What a MarR-family surface asks of a nanobody

The stretch of surface covered by this nanobody is built from helices, and it is mostly greasy: leucines, alanines, a methionine and a tyrosine, with acidic side chains set among them. The target is an HTH marR-type domain-containing protein from Actinomycetes, a member of a family best known for DNA-binding transcription regulators. The binder is a single-domain antibody of 119 residues. Every structure here is modelled and every gain, loss or tie is a computational estimate; nothing was measured in a laboratory.

Target sequence: MSSETPSIAHDGRHSKEAELRRQLGAEVRALQSATDAVDAATAERLGINRTDLHCLDVLTQRDSAAPSELAAALGLTTGSVTAMLDRLARLGYLTREPDPQDRRKSVVRATEETRRGAADLYGPLAEEGAALMARYSLPELELLVDFLRRNRELQERHAERLRERAG
Starting binder sequence: QVQLQESGGGLVQSGGSLRLSCAASRNILIFHEMGWYRQAPGNQRELVASIDDDGKTNYVDSVKGRFTISRDIAENTVYLQMNSLNPEDTAVYYCKGLFDWGRFQLSYWGKGTQVTVSS

Both chains are numbered sequentially from their first residue, so binder positions do not follow an antibody numbering scheme.

In the starting model, the third loop (CDR3) does most of the work. The binder's Phe104 sits against the target's Leu53, Leu56, Asp57, Thr60, Ala118 and Tyr122, while its Trp101 covers Leu125, Ala126, Gly129 and Met133. Binder Arg103 forms salt bridges with target Asp39 and Asp57. In the first loop (CDR1), Arg26 pairs with target Glu127 and Ile30 rests on Ala130. Each design below changes the incumbent, meaning the best design so far, which at first is this starting binder.

The first design carried p.Ile30Leu, p.Arg103Tyr and p.Phe104Val. It altered the small contact with Ala130, the charged pairing with Asp39 and Asp57, and the broad greasy contact around Leu56 and Tyr122. Together these substitutions seemed to hurt binding badly, by prediction, and the incumbent stayed. The model gave no trustworthy placement for the new side chains. A likely factor is that tyrosine has no positive charge to offer the two aspartates, though valine's smaller size may matter as well.

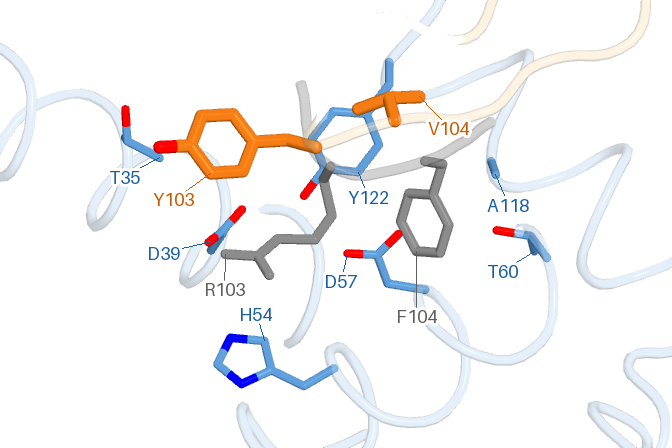
Close-up of p.Phe104Val and p.Arg103Tyr laid onto the earlier design's pose, with the old side chains gray, the new ones orange and target residues including Asp39, Asp57 and Tyr122 blue. These views use one predicted model apiece and draw its polar contacts as dashes; the text goes by what most predictions agree on, which may be fewer bonds.

The next design combined p.Arg103Lys, p.Phe104His and p.Tyr108Ser. Lysine keeps the positive charge facing Asp39 and Asp57, histidine puts a more polar ring where Phe104 had been, and serine replaces a tyrosine that only grazed target Gly123 and Glu127. The predicted effect on binding was strongly negative, so the incumbent was kept. With no dependable pose to inspect, the blame cannot be divided, but histidine's polarity probably suits the greasy patch less well than phenylalanine.

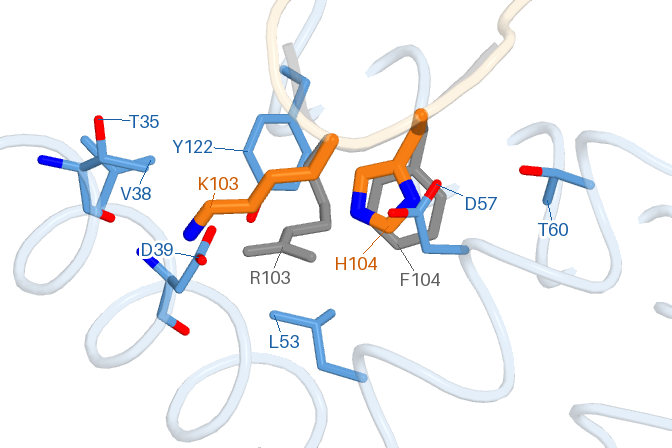
Close-up of p.Phe104His and p.Arg103Lys laid onto the earlier design's pose, near target residues Asp39, Leu53, Asp57 and Tyr122.

Then came p.Arg26Glu, p.Phe99Trp and p.Phe104Ser. Arg26 had been paired with Glu127, Phe99 had covered Ala126 and Ala130, and Phe104 had its wide contact as before. The binder with this trio was predicted to be a weaker hit than the incumbent, which remained in place. The whole pose shifted: Trp99 reached Ala126, Gly129 and Ala130, but Ser104 was left with Tyr122 and Ala126, and Glu26 held nothing steadily. One plausible reason is that a glutamate at position 26 puts like charge opposite Glu127.

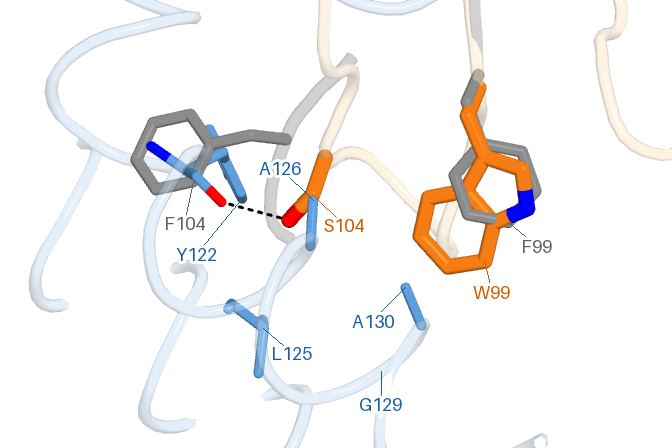
Close-up of p.Phe104Ser and p.Phe99Trp, with the old binder laid onto the new pose, near target residues Tyr122, Ala126, Gly129 and Ala130.

A further design took p.Ile30Phe, p.Phe99Ala and p.Trp101Gly. It enlarged the side chain next to Ala130 and stripped two aromatic rings from CDR3, one over Ala126 and Ala130, the other over Leu125, Ala126, Gly129 and Met133. Relative to the incumbent, the trio seemed to leave predicted complex formation about where it was, and it was not carried forward. Phe30 now lay against Ala126 and Glu127, Ala99 touched nothing steadily, and Gly101 made only faint contacts. The added aromatic surface at position 30 may have offset part of the loss.

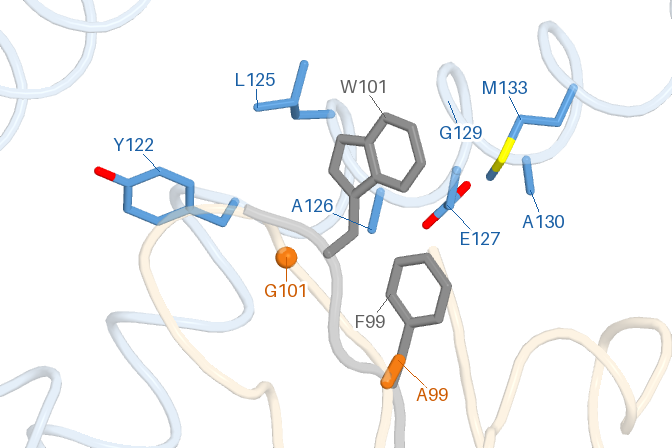
Close-up of p.Trp101Gly and p.Phe99Ala, near target residues Leu125, Ala126, Gly129 and Met133.

The following design, again built on the starting binder, held p.Trp101Phe, p.Phe104Ile and p.Leu106Val. Trp101 and Phe104 were the two broad aromatic contacts, and Leu106 sat on target Ala118. These changes made predicted binding much weaker, and the incumbent held. No reliable pose emerged to show which one mattered. Isoleucine is greasy but has no aromatic ring, which may be why it was a poor stand-in at position 104.

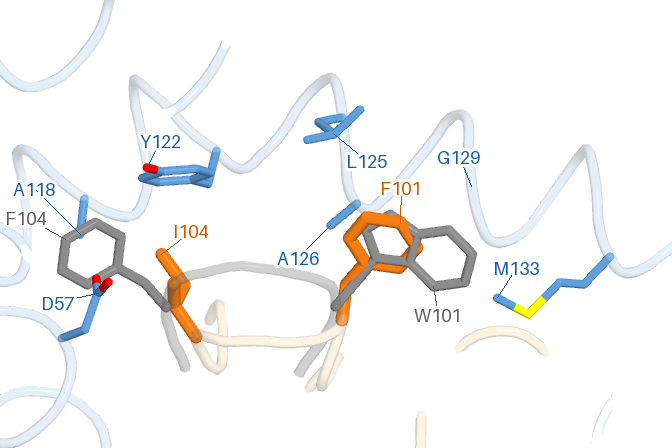
Close-up of p.Phe104Ile and p.Trp101Phe, near target residues Asp57, Ala118, Tyr122, Leu125 and Met133.

Next were p.Ile30Phe, p.Phe99Ala and p.Trp101Phe, differing from the glycine-bearing trio only at position 101. The old residues touched Ala130, the Ala126 and Ala130 pair, and the Leu125 to Met133 patch. This combination was likely beneficial for binding the target, according to the prediction, and it became the incumbent with all three substitutions carried forward. Phe101 kept every contact the tryptophan had made, and Phe30 lay on Ala126 and Glu127. Set beside the glycine version, the result suggests that an aromatic, greasy side chain at position 101 is worth having.

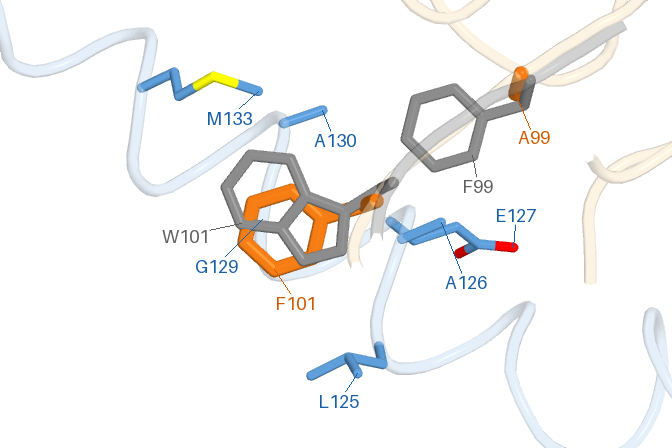
Close-up of p.Trp101Phe and p.Phe99Ala, near target residues Leu125, Ala126, Gly129 and Met133.

On that background, p.Gln105Tyr was tried alone. In the incumbent, Gln105 made a hydrogen bond from its backbone to target Thr60 and lay against Gln61. The substitution seemed to hurt predicted binding severely, so Gln105 stayed. The model could not place Tyr105 with confidence, and the contacts do not explain so large a drop.

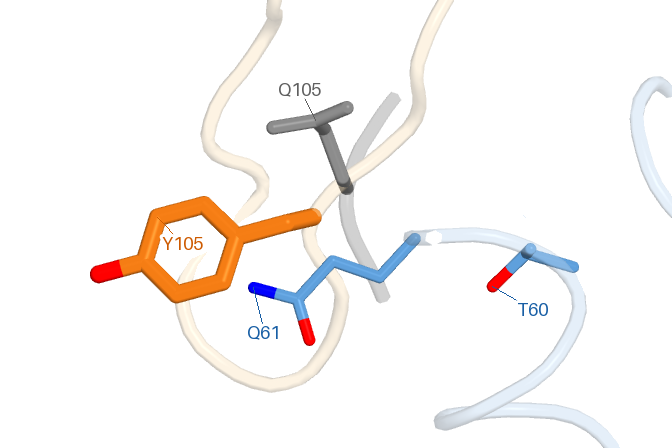
Close-up of p.Gln105Tyr, near target residues Thr60 and Gln61.

Another design joined p.Arg26Thr, p.Leu106Phe and p.Tyr108Met. Arg26 had its salt bridge with Glu127, Leu106 touched Ala118 and Tyr122, and Tyr108 brushed Gly123. The predicted effect on binding was negative, and the incumbent was retained. Phe106 actually spread over more of the target, reaching Ala118, Ala119, Tyr122, Gly123 and Ala126, while Thr26 and Met108 held nothing steadily. The lost charge pairing with Glu127 is a reasonable suspect, though not an isolated one.

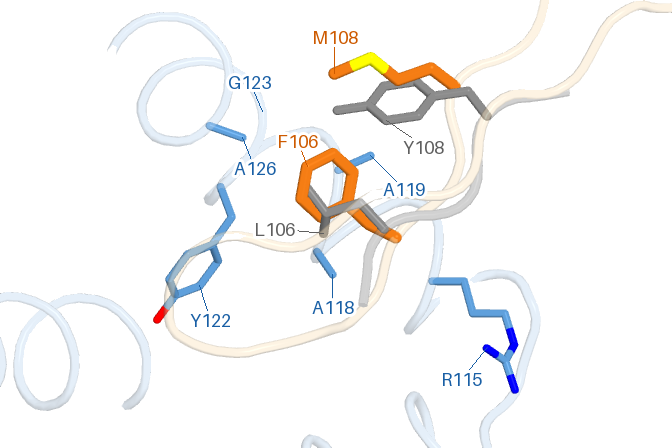
Close-up of p.Leu106Phe and p.Tyr108Met, near target residues Ala118, Ala119, Tyr122 and Ala126.

The single substitution p.Phe30Ile returned position 30 to its original residue, removing a ring that lay on Ala126 and Glu127. The binder with isoleucine was predicted to be a weaker hit than the incumbent, so Phe30 stayed. Ile30 touched Glu127 and Ala130 instead. Because nothing else changed, this isolates a predicted preference for phenylalanine here, perhaps owing to its larger aromatic surface.

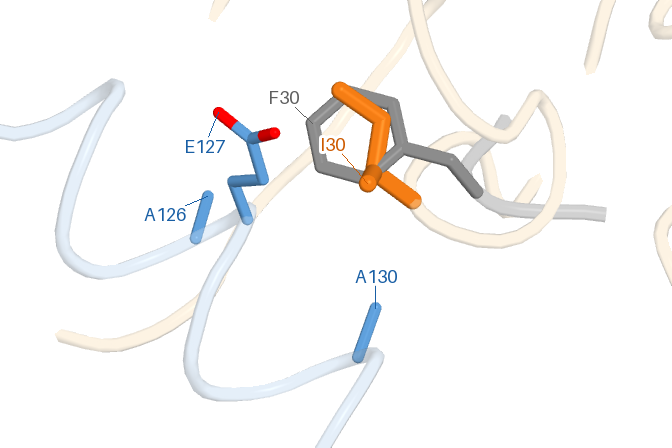
Close-up of p.Phe30Ile, near target residues Ala126, Glu127 and Ala130.

Another lone substitution, p.Gly102Gln, put a longer, polar side chain where the glycine had made no steady contact with the target. It seemed to favor complex formation in the predictions, and Gln102 was carried forward. The new side chain only skimmed Thr35 and Leu125, and Arg103 lost its contact with Leu53. Such faint contacts do not really account for the gain.

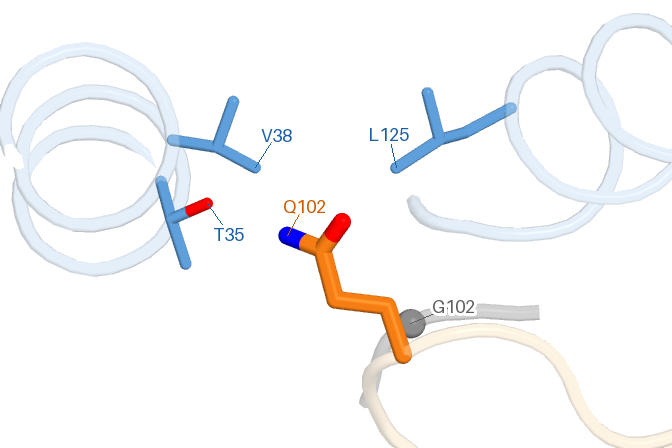
Close-up of p.Gly102Gln, near target residues Thr35, Val38 and Leu125.

The design after that held p.Phe101Tyr, p.Gln102Ser and p.Phe104Leu, touching the Leu125 to Met133 patch, the light contacts at Thr35 and Leu125, and the greasy contact around Leu56 and Tyr122. It made predicted binding weaker, leaving the incumbent unchanged. Tyr101 lost Leu125 and Gly129, Ser102 moved onto Tyr122, and Leu104 kept most of its neighbors but not Thr60. Tyrosine's added polarity may fit the patch under position 101 less well.

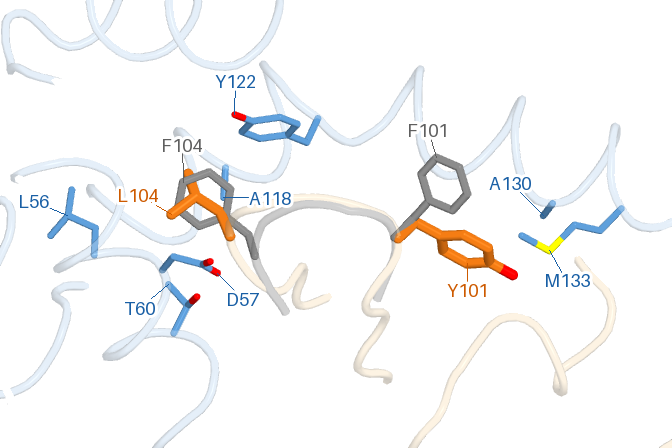
Close-up of p.Phe104Leu and p.Phe101Tyr, near target residues Leu56, Thr60, Tyr122, Ala130 and Met133.

Next came p.His32Phe, p.Gln105Tyr and p.Ser107Asp. His32 had no steady contact, Gln105 bonded to Thr60 through both backbone and side chain while resting on Gln61, and Ser107 just grazed Ala119. The trio was likely beneficial for binding, by prediction, and all three were carried forward. Tyr105 kept the backbone hydrogen bond and lay on Thr60 and Gln61, while Asp107 formed a salt bridge with target Arg115. That pairing of opposite charges is the clearest candidate reason. Tyr105, so costly when tried alone, was evidently tolerated in this setting.

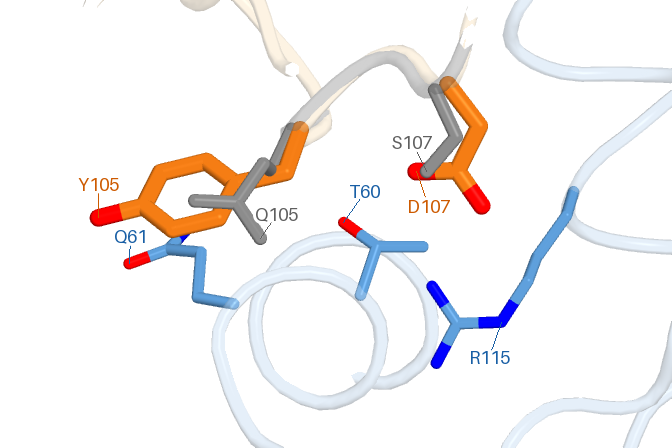
Close-up of p.Gln105Tyr and p.Ser107Asp, near target residues Thr60, Gln61 and Arg115.

A design with p.Phe101Ile, p.Phe104Gly and p.Tyr105Phe followed. It changed the contact with Leu125 through Met133, the one around Leu56 and Tyr122, and the tyrosine on Thr60 and Gln61. Together these seemed to hurt predicted binding greatly, and the incumbent stood. There was no dependable pose, but glycine has no side chain to cover the greasy patch that Phe104 occupied.

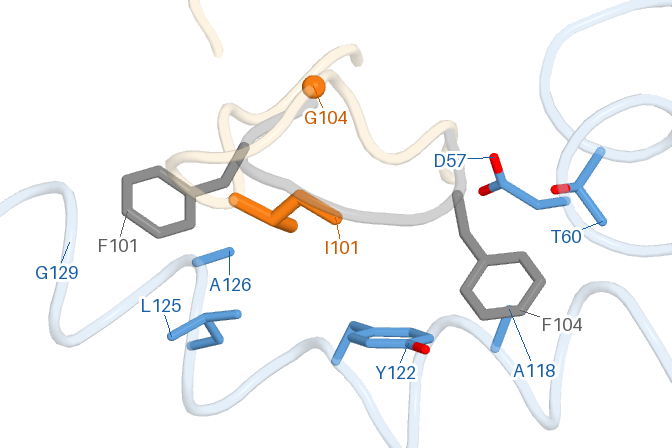
Close-up of p.Phe101Ile and p.Phe104Gly, near target residues Asp57, Ala118, Tyr122, Leu125 and Ala126.

Then p.Phe101Thr, p.Phe104Tyr and p.Asp107Gly were combined, altering both phenylalanine contacts and the salt bridge with Arg115. The predicted effect was strongly negative, and none was kept. The pose shifted: Thr101 met only Tyr122, Tyr104 traded its greasy neighbors for Asp57 and Gln61, and Gly107 merely skimmed Thr60. Losing the charge opposite Arg115 and greasy surface at position 101 would both be expected to cost something.

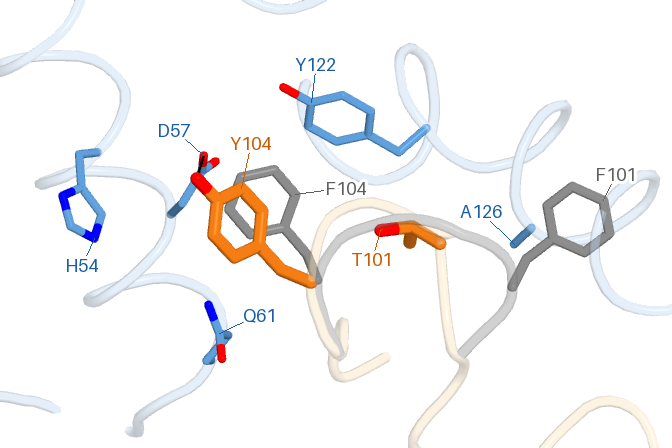
Close-up of p.Phe104Tyr and p.Phe101Thr, with the old binder laid onto the new pose, near target residues Asp57, Gln61, Tyr122 and Ala126.

The lone substitution p.Lys56Ser lay in the second loop (CDR2), where the lysine had no steady contact with the target. The binder with serine was predicted to be a comparable hit to the incumbent, and it was not adopted. Ser56 touched nothing steadily either, which fits the flat result.

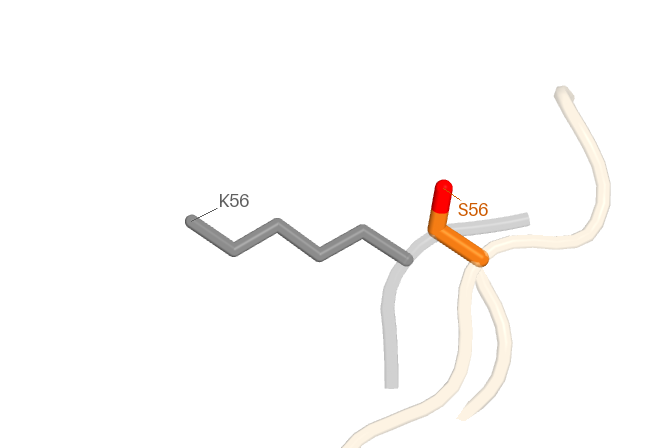
Close-up of p.Lys56Ser, where no target residue is close enough to be drawn.

The last design joined p.Phe30Ile, p.Gln102Gly and p.Asp107Glu. Phe30 lay on Ala126, Glu127 and Ala130, Gln102 on Thr35, and Asp107 was paired with Arg115. Relative to the incumbent, the trio seemed to disfavor predicted complex formation strongly, and it was dropped. Ile30 kept the same three neighbors and Glu107 kept the salt bridge, while Gly102 lost Thr35. The contacts alone do not explain the size of the fall.

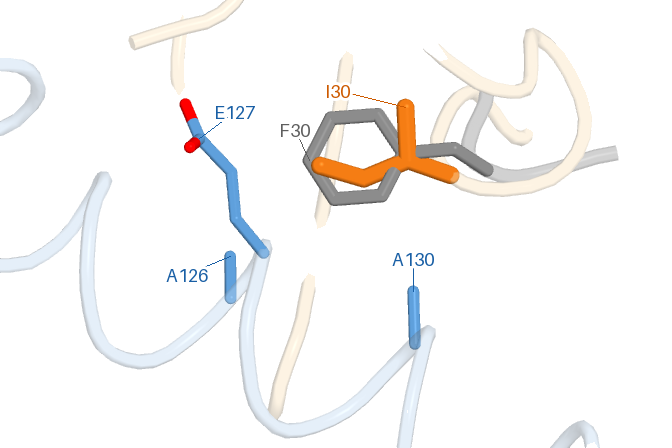
Close-up of p.Phe30Ile, near target residues Ala126, Glu127 and Ala130.

The overall best was therefore the design carrying p.Ile30Phe, p.His32Phe, p.Phe99Ala, p.Trp101Phe, p.Gly102Gln, p.Gln105Tyr and p.Ser107Asp. It was predicted to be far better than the starting binder, with moderate confidence in its modelled interface.

Final binder sequence: QVQLQESGGGLVQSGGSLRLSCAASRNILFFFEMGWYRQAPGNQRELVASIDDDGKTNYVDSVKGRFTISRDIAENTVYLQMNSLNPEDTAVYYCKGLADFQRFYLDYWGKGTQVTVSS

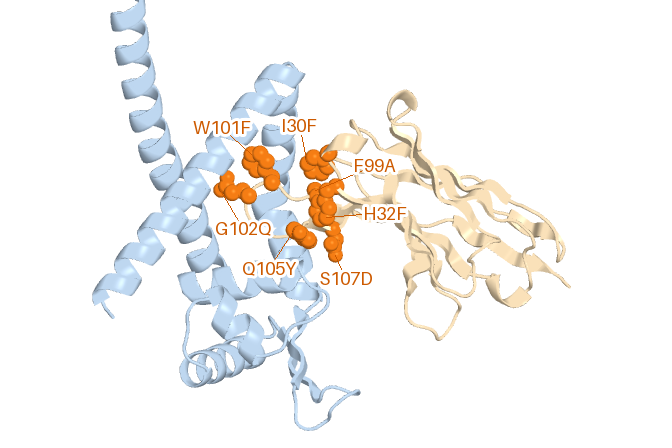
The whole final complex, with the target pale blue, the binder pale orange and the side chains that differ from the start shown as orange spheres.

What does this target want from a binder? The predictions favor a large, greasy aromatic at position 104, against Leu53, Leu56, Ala118 and Tyr122. Seven replacements there, from glycine to tyrosine, all came out weaker, though always alongside other changes. At position 101, phenylalanine suits the patch from Leu125 to Met133 and was favored over glycine in a direct comparison; tyrosine, isoleucine and threonine appeared only in weaker combinations. Phenylalanine is also favored at position 30, by a single-substitution test.

Charge should complement the target. Keeping Arg103 near Asp39 and an acid at position 107 opposite Arg115 looks sensible, with aspartate the safer choice, although no test isolated either position. Near Glu127, a negative charge at position 26 is best avoided. Gln102 helped when tested alone, for reasons the contacts leave unclear. Tyr105 deserves caution, since its predicted value depended on its surroundings. Position 56, away from the interface, appears free to vary.